# Mutating a minibinder against an Emalynvirus cytoplasmic protein

The target is a cytoplasmic protein from an unclassified Emalynvirus.

Target sequence: MQTFLVAPRNLDPKRLANQINECQSIWVALTEGRGYINHPATLMWDGYLIALAQYAVAMCEEHERRTMSTHALHENFRQRRAQGRLERPWWWGHAGLLESHRSNLIRKRAEWYLPRYPDTALGLPYLWPHTPTYTMRLSRSEYRRGGYHLPHTWGFSERTLEVFCGSW

Starting binder sequence: MTAEERLAREIERSIEQVRADFRQGKLNADQVRDALSSIYKRVAAGLLAGRLSSDVYGDLIEAITAVGQEVLDAQ

Here is the predicted structure of the unmutated complex.
Amino acid sequence: MQTFLVAPRNLDPKRLANQINECQSIWVALTEGRGYINHPATLMWDGYLIALAQYAVAMCEEHERRTMSTHALHENFRQRRAQGRLERPWWWGHAGLLESHRSNLIRKRAEWYLPRYPDTALGLPYLWPHTPTYTMRLSRSEYRRGGYHLPHTWGFSERTLEVFCGSW
Amino acid sequence: MTAEERLAREIERSIEQVRADFRQGKLNADQVRDALSSIYKRVAAGLLAGRLSSDVYGDLIEAITAVGQEVLDAQ
């Protein structure tokens, strides 16, 4: 299932470990209405819970390979994956989304990510996909800093942000 | 020192002890796997109980990963 966007083998150990826990938080938010229910990282998975579970299983498998230990959430996500049909998110493989997230990984740990993504533009803000029925919202910290200014993102109001490429 | 810092240091010492024991031949690769699995369970329980932040959790997992990689590289 993994696209080039966030392949488990390309994550540094700290990002991998915390990404698995992020998938759990997103699952709980979408299924139980608790936690960060309005965060764009949660909203991008709305309607794609089976894909989220498949992504989390792939990360748990990489975690096991690296740590020689079974991840505590591995079986839970395997059971969740089995609850329905896998539907690929419409934003999966979107080039602008991929570059935005790679740029942010480089910011967090250049020695790991820069050799892997040497052509990625630096200092890009996070982009978050959403459906036409949802607005892209700046995070609180981005809002307080006046938001990010990219030519393509500032064709949108601060209340609405359309996905740059639409479908896949 | 905070309770989180105390727990994290205790776990870090356990991880480094596994590395040292491996380098000295006191543990083979299978024994390292069992030891790291036990330490991982402590780290995971600490996060779930709110005793460890996600930041410190990530650092501890990286430390476990480094020891596991050293063992794999030696084989």

All structures and binding effects described here are computed predictions, not laboratory measurements.

## 1. Positions 40 and 62

The first mutant changes Y to S at position 40 and E to F at position 62. On binder helix 2, Y40 lies against target H63, S69 and H71 and hydrogen-bonds to the A72 backbone. On helix 3, E62 touches target P13 and forms a salt bridge with R109, although it sits near the like-charged D12.

The mutant is far less likely to bind, by the model, and cannot be placed reliably on the target. Losing either the aromatic ring or the charge pair could be responsible.

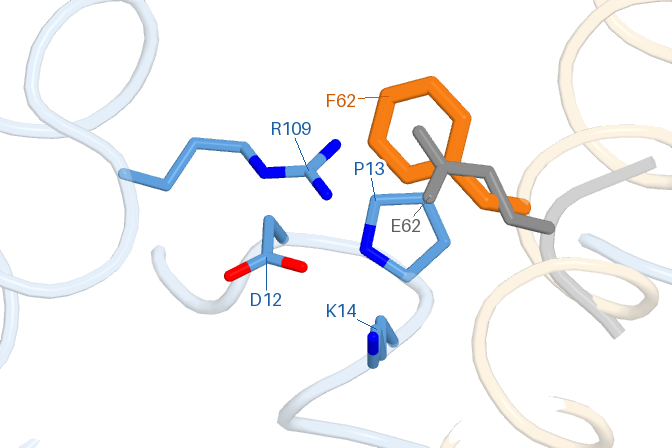
E to F at binder position 62 near target D12, P13 and R109, with the old side chain gray, the new one orange and target residues blue. Only one of the repeated predictions is pictured each time, with dashes for its possible hydrogen bonds; a bond that most other predictions lack is treated as absent in the text.

## 2. Positions 29 and 59

Here A to V at position 29 accompanies D to Y at position 59. Binder A29, on helix 2, only grazes target M68, while D59, on helix 3, forms a salt bridge with target K14.

This is a far poorer predicted binder than the start, with no dependable binding arrangement. Tyrosine cannot supply the negative charge that suits lysine, though the valine may also contribute.

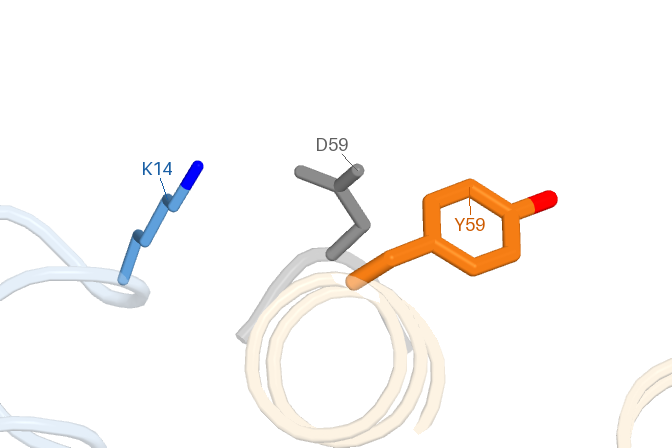
D to Y at binder position 59, beside target K14.

## 3. Position 33

A single mutation, R to W at position 33, replaces a helix 2 arginine that rests against target M68.

By the model, binding becomes much less likely, and the binder's placement is uncertain. Arginine's flexible chain may fit alongside methionine in a way that a rigid ring cannot.

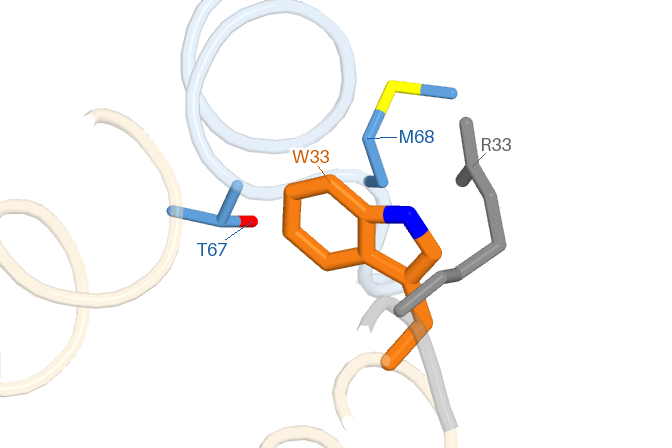
R to W at binder position 33, with target T67 and M68.

## 4. Positions 33 and 59

This mutant pairs R to I at position 33 with D to E at position 59. The original residues contact target M68 and K14, respectively.

It is a much poorer predicted binder, so the starting design stays. No trustworthy complex emerges. Isoleucine may lack arginine's reach, or glutamate may hold the same charge in a less useful place.

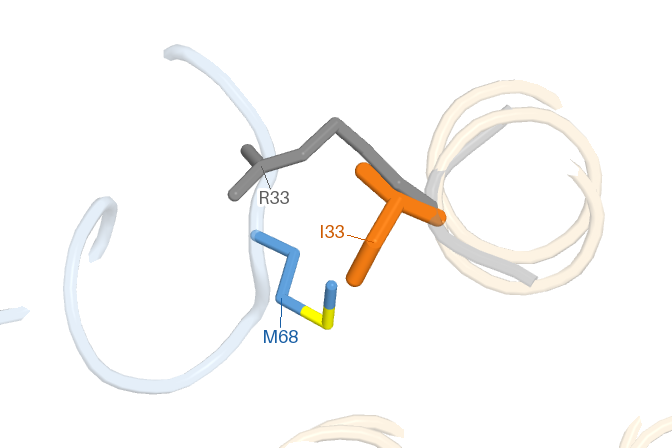
R to I at binder position 33, overlaid on the earlier design's pose, with target M68.

## 5. Position 48

Next comes L to Y at position 48. Binder L48, on helix 2, has no consistent contact with the target.

The mutant is far more likely to bind, by the model, and becomes the best design so far, so Y48 is carried forward. The tyrosine makes no consistent contact in this structure either, but binder V71 now meets target M68. A subtle shift in how the helices sit is possible, although the contacts do not explain so large a gain.

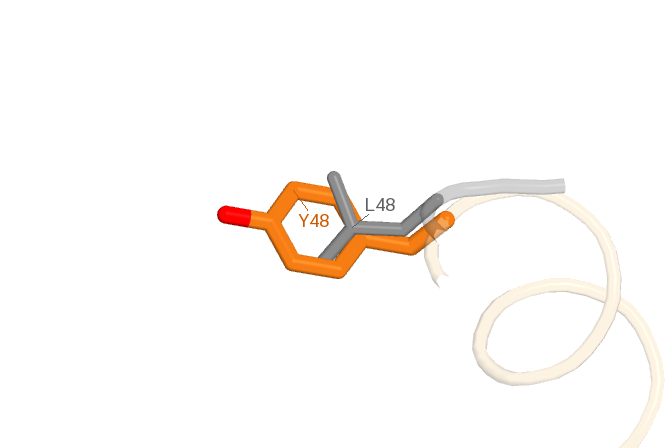
L to Y at binder position 48, with no target residue near enough to draw.

## 6. Positions 54 and 61

Two mutations fall on helix 3: S to I at position 54 and I to L at position 61. Binder S54 has a backbone hydrogen bond with target N18, and I61 sits against target A17 and H63.

The result is a poorer predicted binder than the best design so far. I54 touches target N21 but lacks the N18 bond, while L61 keeps target A17 and loses H63. Those losses may outweigh the new hydrogen bonds from binder Y40 and Y57 to target H71.

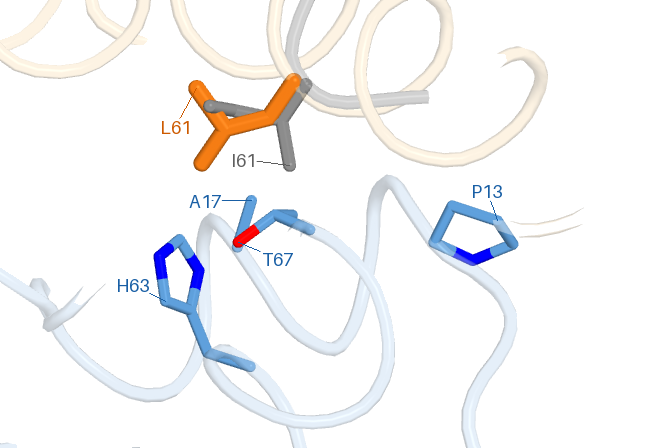
I to L at binder position 61, among target P13, A17, H63 and T67.

## 7. Positions 54 and 71

Now S to L at position 54 joins V to I at position 71. Beforehand, S54 has its backbone bond with target N18, and V71, farther along helix 3, touches target M68.

This mutant is less likely to bind, by the model. I71 still meets target M68, while L54 leans on target N18 and N21 without the hydrogen bond. Both hydrophobic replacements for S54 lose that bond, suggesting that a small polar residue suits these asparagines, although neither is tested alone.

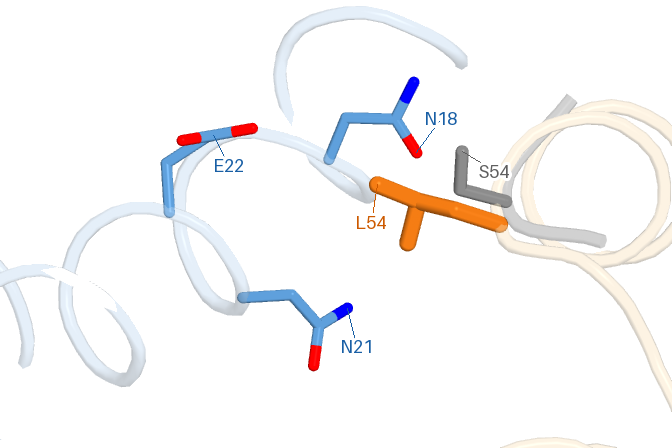
S to L at binder position 54, with target N18, N21 and E22.

## 8. Positions 57 and 65

The mutations are Y to S at position 57 and T to Y at position 65, both on helix 3. Y57 covers target A17, and T65 fits against target P13 and R66.

Binding is far less likely, by the model, which finds no convincing placement. Serine may leave a gap over target A17, and tyrosine may crowd the space that threonine fills.

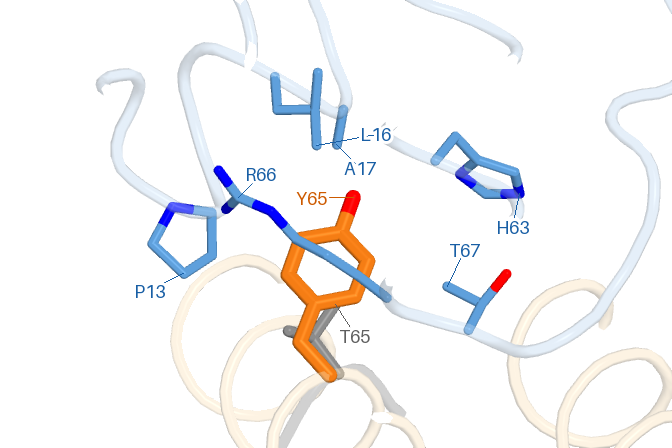
T to Y at binder position 65, with target residues including P13 and R66.

## 9. Positions 62 and 65

This time E to D at position 62 comes with T to Y at position 65. Both old residues touch target P13; binder E62 also pairs with target R109, and T65 contacts target R66.

The combination gives a far poorer predicted binder with no reliable interface. Aspartate may be too short for the salt bridge. The tyrosine shared with mutant 8 is also suspect, but neither mutant isolates it.

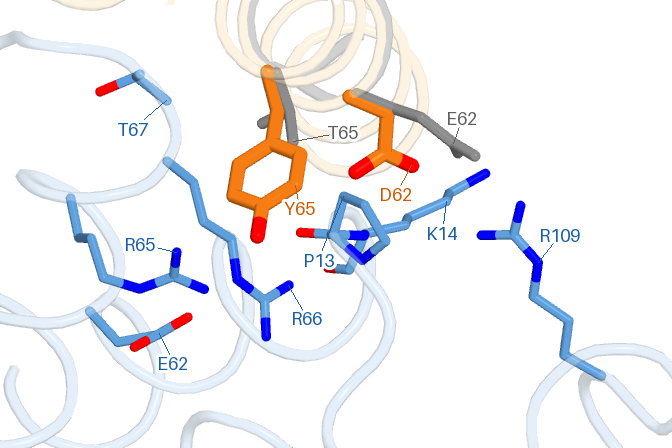
T to Y at binder position 65 and E to D at position 62, overlaid on the earlier design's pose, near target P13, R66 and R109.

## 10. Positions 37 and 58

This mutant carries S to K at position 37 and G to W at position 58. On helix 2, S37 has a backbone hydrogen bond with target S69. On helix 3, G58 lightly brushes target K14, A17 and N18.

By the model, it is much less likely to bind, and its position on the target is unresolved. Glycine may allow a close approach that tryptophan blocks, though the long lysine could also disturb the target loop around S69.

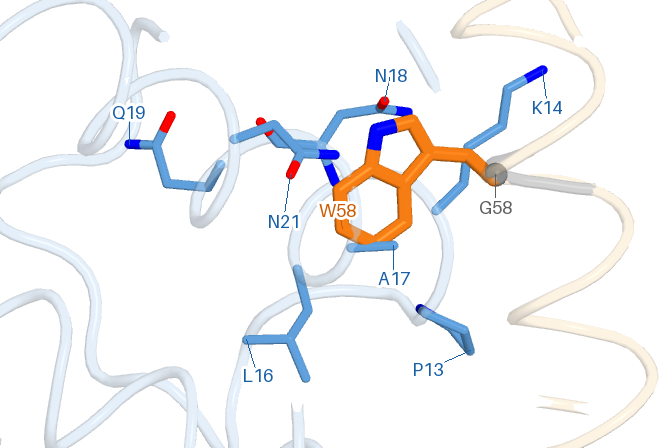
G to W at binder position 58, overlaid on the earlier design's pose, near target K14, A17 and N18.

## 11. Position 9

The only mutation is R to Q at position 9, on helix 1, where the arginine makes no lasting target contact.

Predicted binding is essentially unchanged, and the mutation is not kept. Q9 makes no lasting contact either, so the charge here probably matters little to the interface.

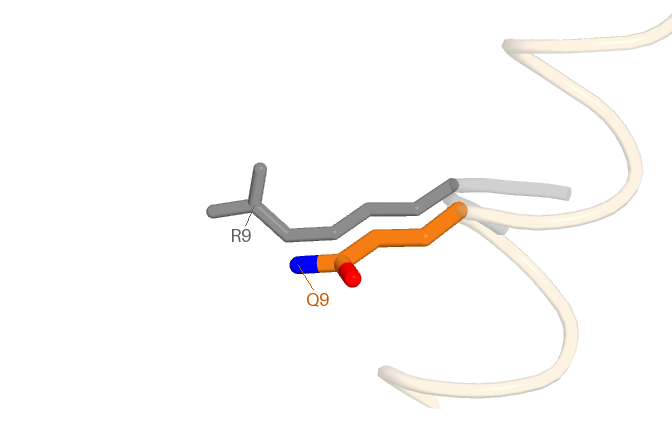
R to Q at binder position 9, with no target residue within drawing range.

## 12. Positions 61 and 68

Helix 3 receives I to T at position 61 and G to W at position 68. I61 contacts target A17 and H63, while G68 just skims target R66 and M68.

A much poorer predicted binder results, without a credible docking arrangement. Threonine offers less hydrophobic surface to the target alanine, and tryptophan adds bulk where there may be no room. Either could account for the drop.

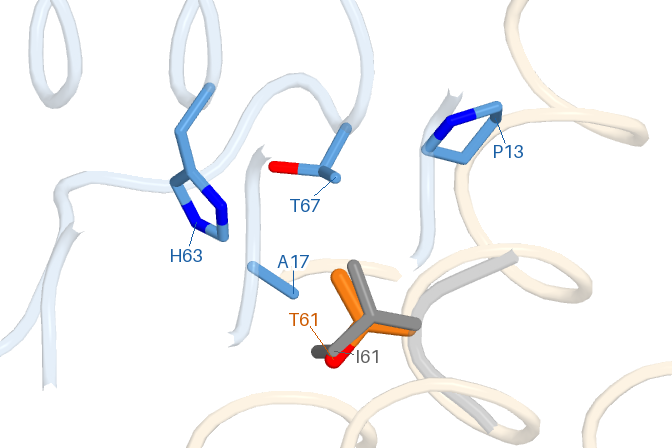
I to T at binder position 61, overlaid on the earlier design's pose, with target P13, A17, H63 and T67.

## 13. Position 57

Changing Y to F at position 57 removes just the hydroxyl from the ring that lies over target A17.

That alone makes binding far less likely, by the model, and leaves the complex poorly defined. The A17 contact does not explain this, since phenylalanine keeps the ring. The hydroxyl may suit nearby polar target residues such as N21 or H71.

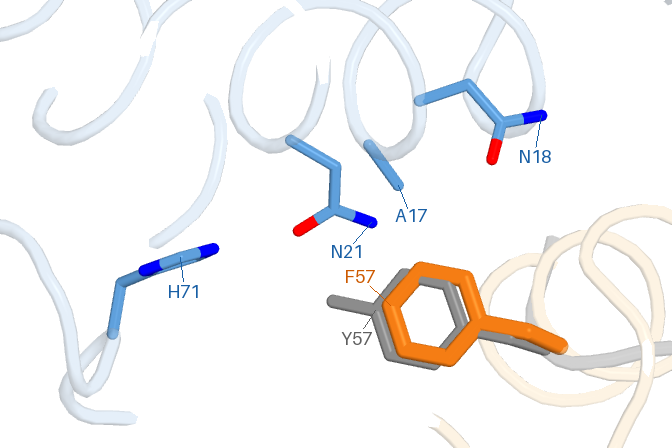
Y to F at binder position 57, with target A17, N18, N21 and H71.

## 14. Positions 24 and 72

Here Q to E at position 24 is combined with L to Q at position 72. Q24, on helix 1, has no regular target contact. L72, near the end of helix 3, makes glancing contact with target R65 and M68.

The mutant is a better predicted binder, and both mutations join Y48 in the best design so far. Q72 hydrogen-bonds to the backbone of target R65, while E24 gains no regular contact. An amide satisfying an exposed backbone group is the likelier explanation, but a contribution from E24 cannot be excluded.

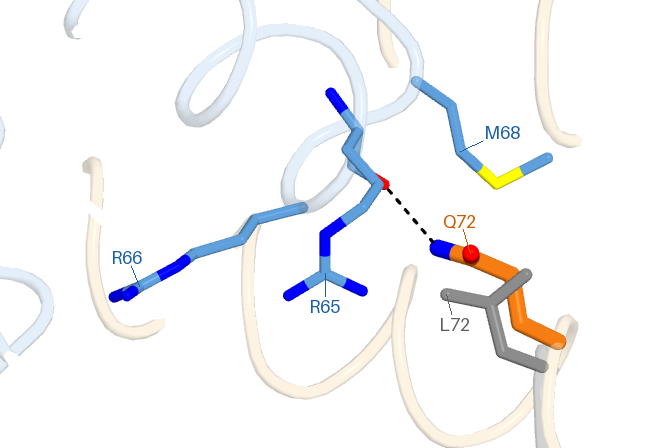
L to Q at binder position 72, with target R65, R66 and M68.

## 15. Positions 48 and 59

This mutant has Y to W at position 48 and D to Q at position 59. In the best design so far, Y48 now hydrogen-bonds to target N21, and D59 retains its salt bridge with target K14.

It is far less likely to bind, by the model, and has no well-supported placement. Tryptophan lacks tyrosine's hydroxyl and glutamine lacks aspartate's charge, so either polar interaction, or both, may be lost.

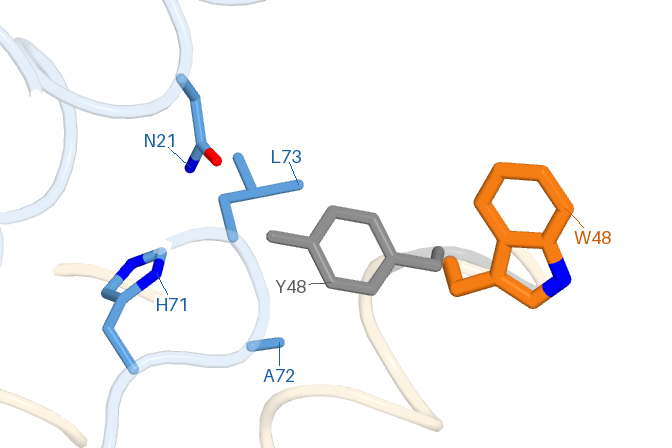
Y to W at binder position 48, overlaid on the earlier design's pose, with target N21, H71, A72 and L73.

## 16. Positions 36 and 69

The mutations are L to R at position 36 and Q to L at position 69. L36, on helix 2, has a backbone hydrogen bond with target S69, and Q69, on helix 3, marginally contacts target R66.

The mutant is a far poorer predicted binder, with an uncertain interface, and is not kept. A backbone bond needs no particular side chain, so the contacts offer little explanation. Arginine might disrupt the packing that holds helix 2 against the target loop.

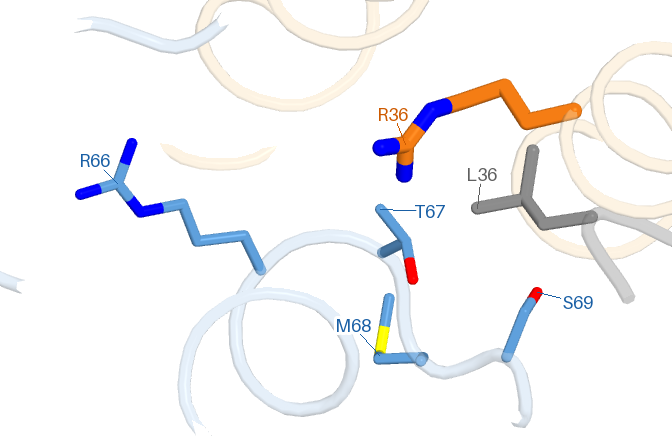
L to R at binder position 36, with target R66, T67, M68 and S69.

## What the predictions favor

The best design overall is mutant 14, a far better predicted binder than the start. It carries Q to E at position 24, L to Y at position 48 and L to Q at position 72.

Final binder sequence: MTAEERLAREIERSIEQVRADFREGKLNADQVRDALSSIYKRVAAGLYAGRLSSDVYGDLIEAITAVGQEVQDAQ

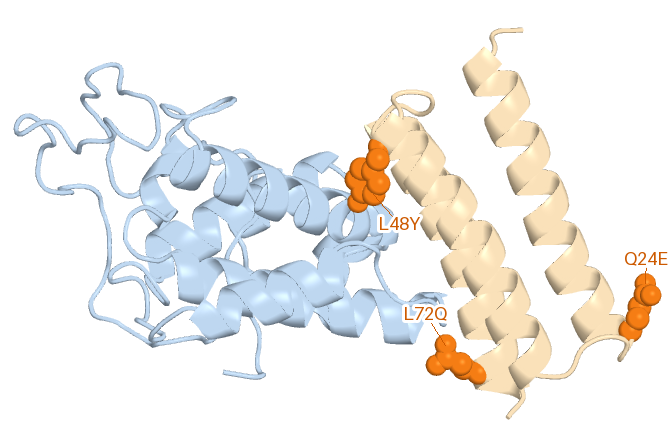
The whole final complex, with the target pale blue, the binder pale orange and side chains that differ from the start as orange spheres.

The predictions favor an interface carried by binder helices 2 and 3. On helix 2, they favor the long, flexible R33 against target M68, with L36 and S37 hydrogen-bonding to the same target loop. Aromatic Y40 spans target H63, S69, H71 and A72. Y48, the one mutation shown to help on its own, reaches target N21 in the final model.

On helix 3, the favored pattern sets acidic D55 and D59 opposite target K14, and E62 opposite target R109. Small, polar S54 meets target N18, while Y57, hydroxyl included, and hydrophobic I61 cover target A17. Compact branched side chains follow: I64 on target T67, T65 on target P13 and R66, and V71 on target M68. Q72 offers an amide to the backbone of target R65.

The clearest changes to avoid are tryptophan at binder position 33 and phenylalanine at 57, each tested alone. Paired mutations also argue, less directly, against bulk at 54, 58, 65 and 68, against replacing Y40 or I61, and against altering the length or charge of the acids at 59 and 62.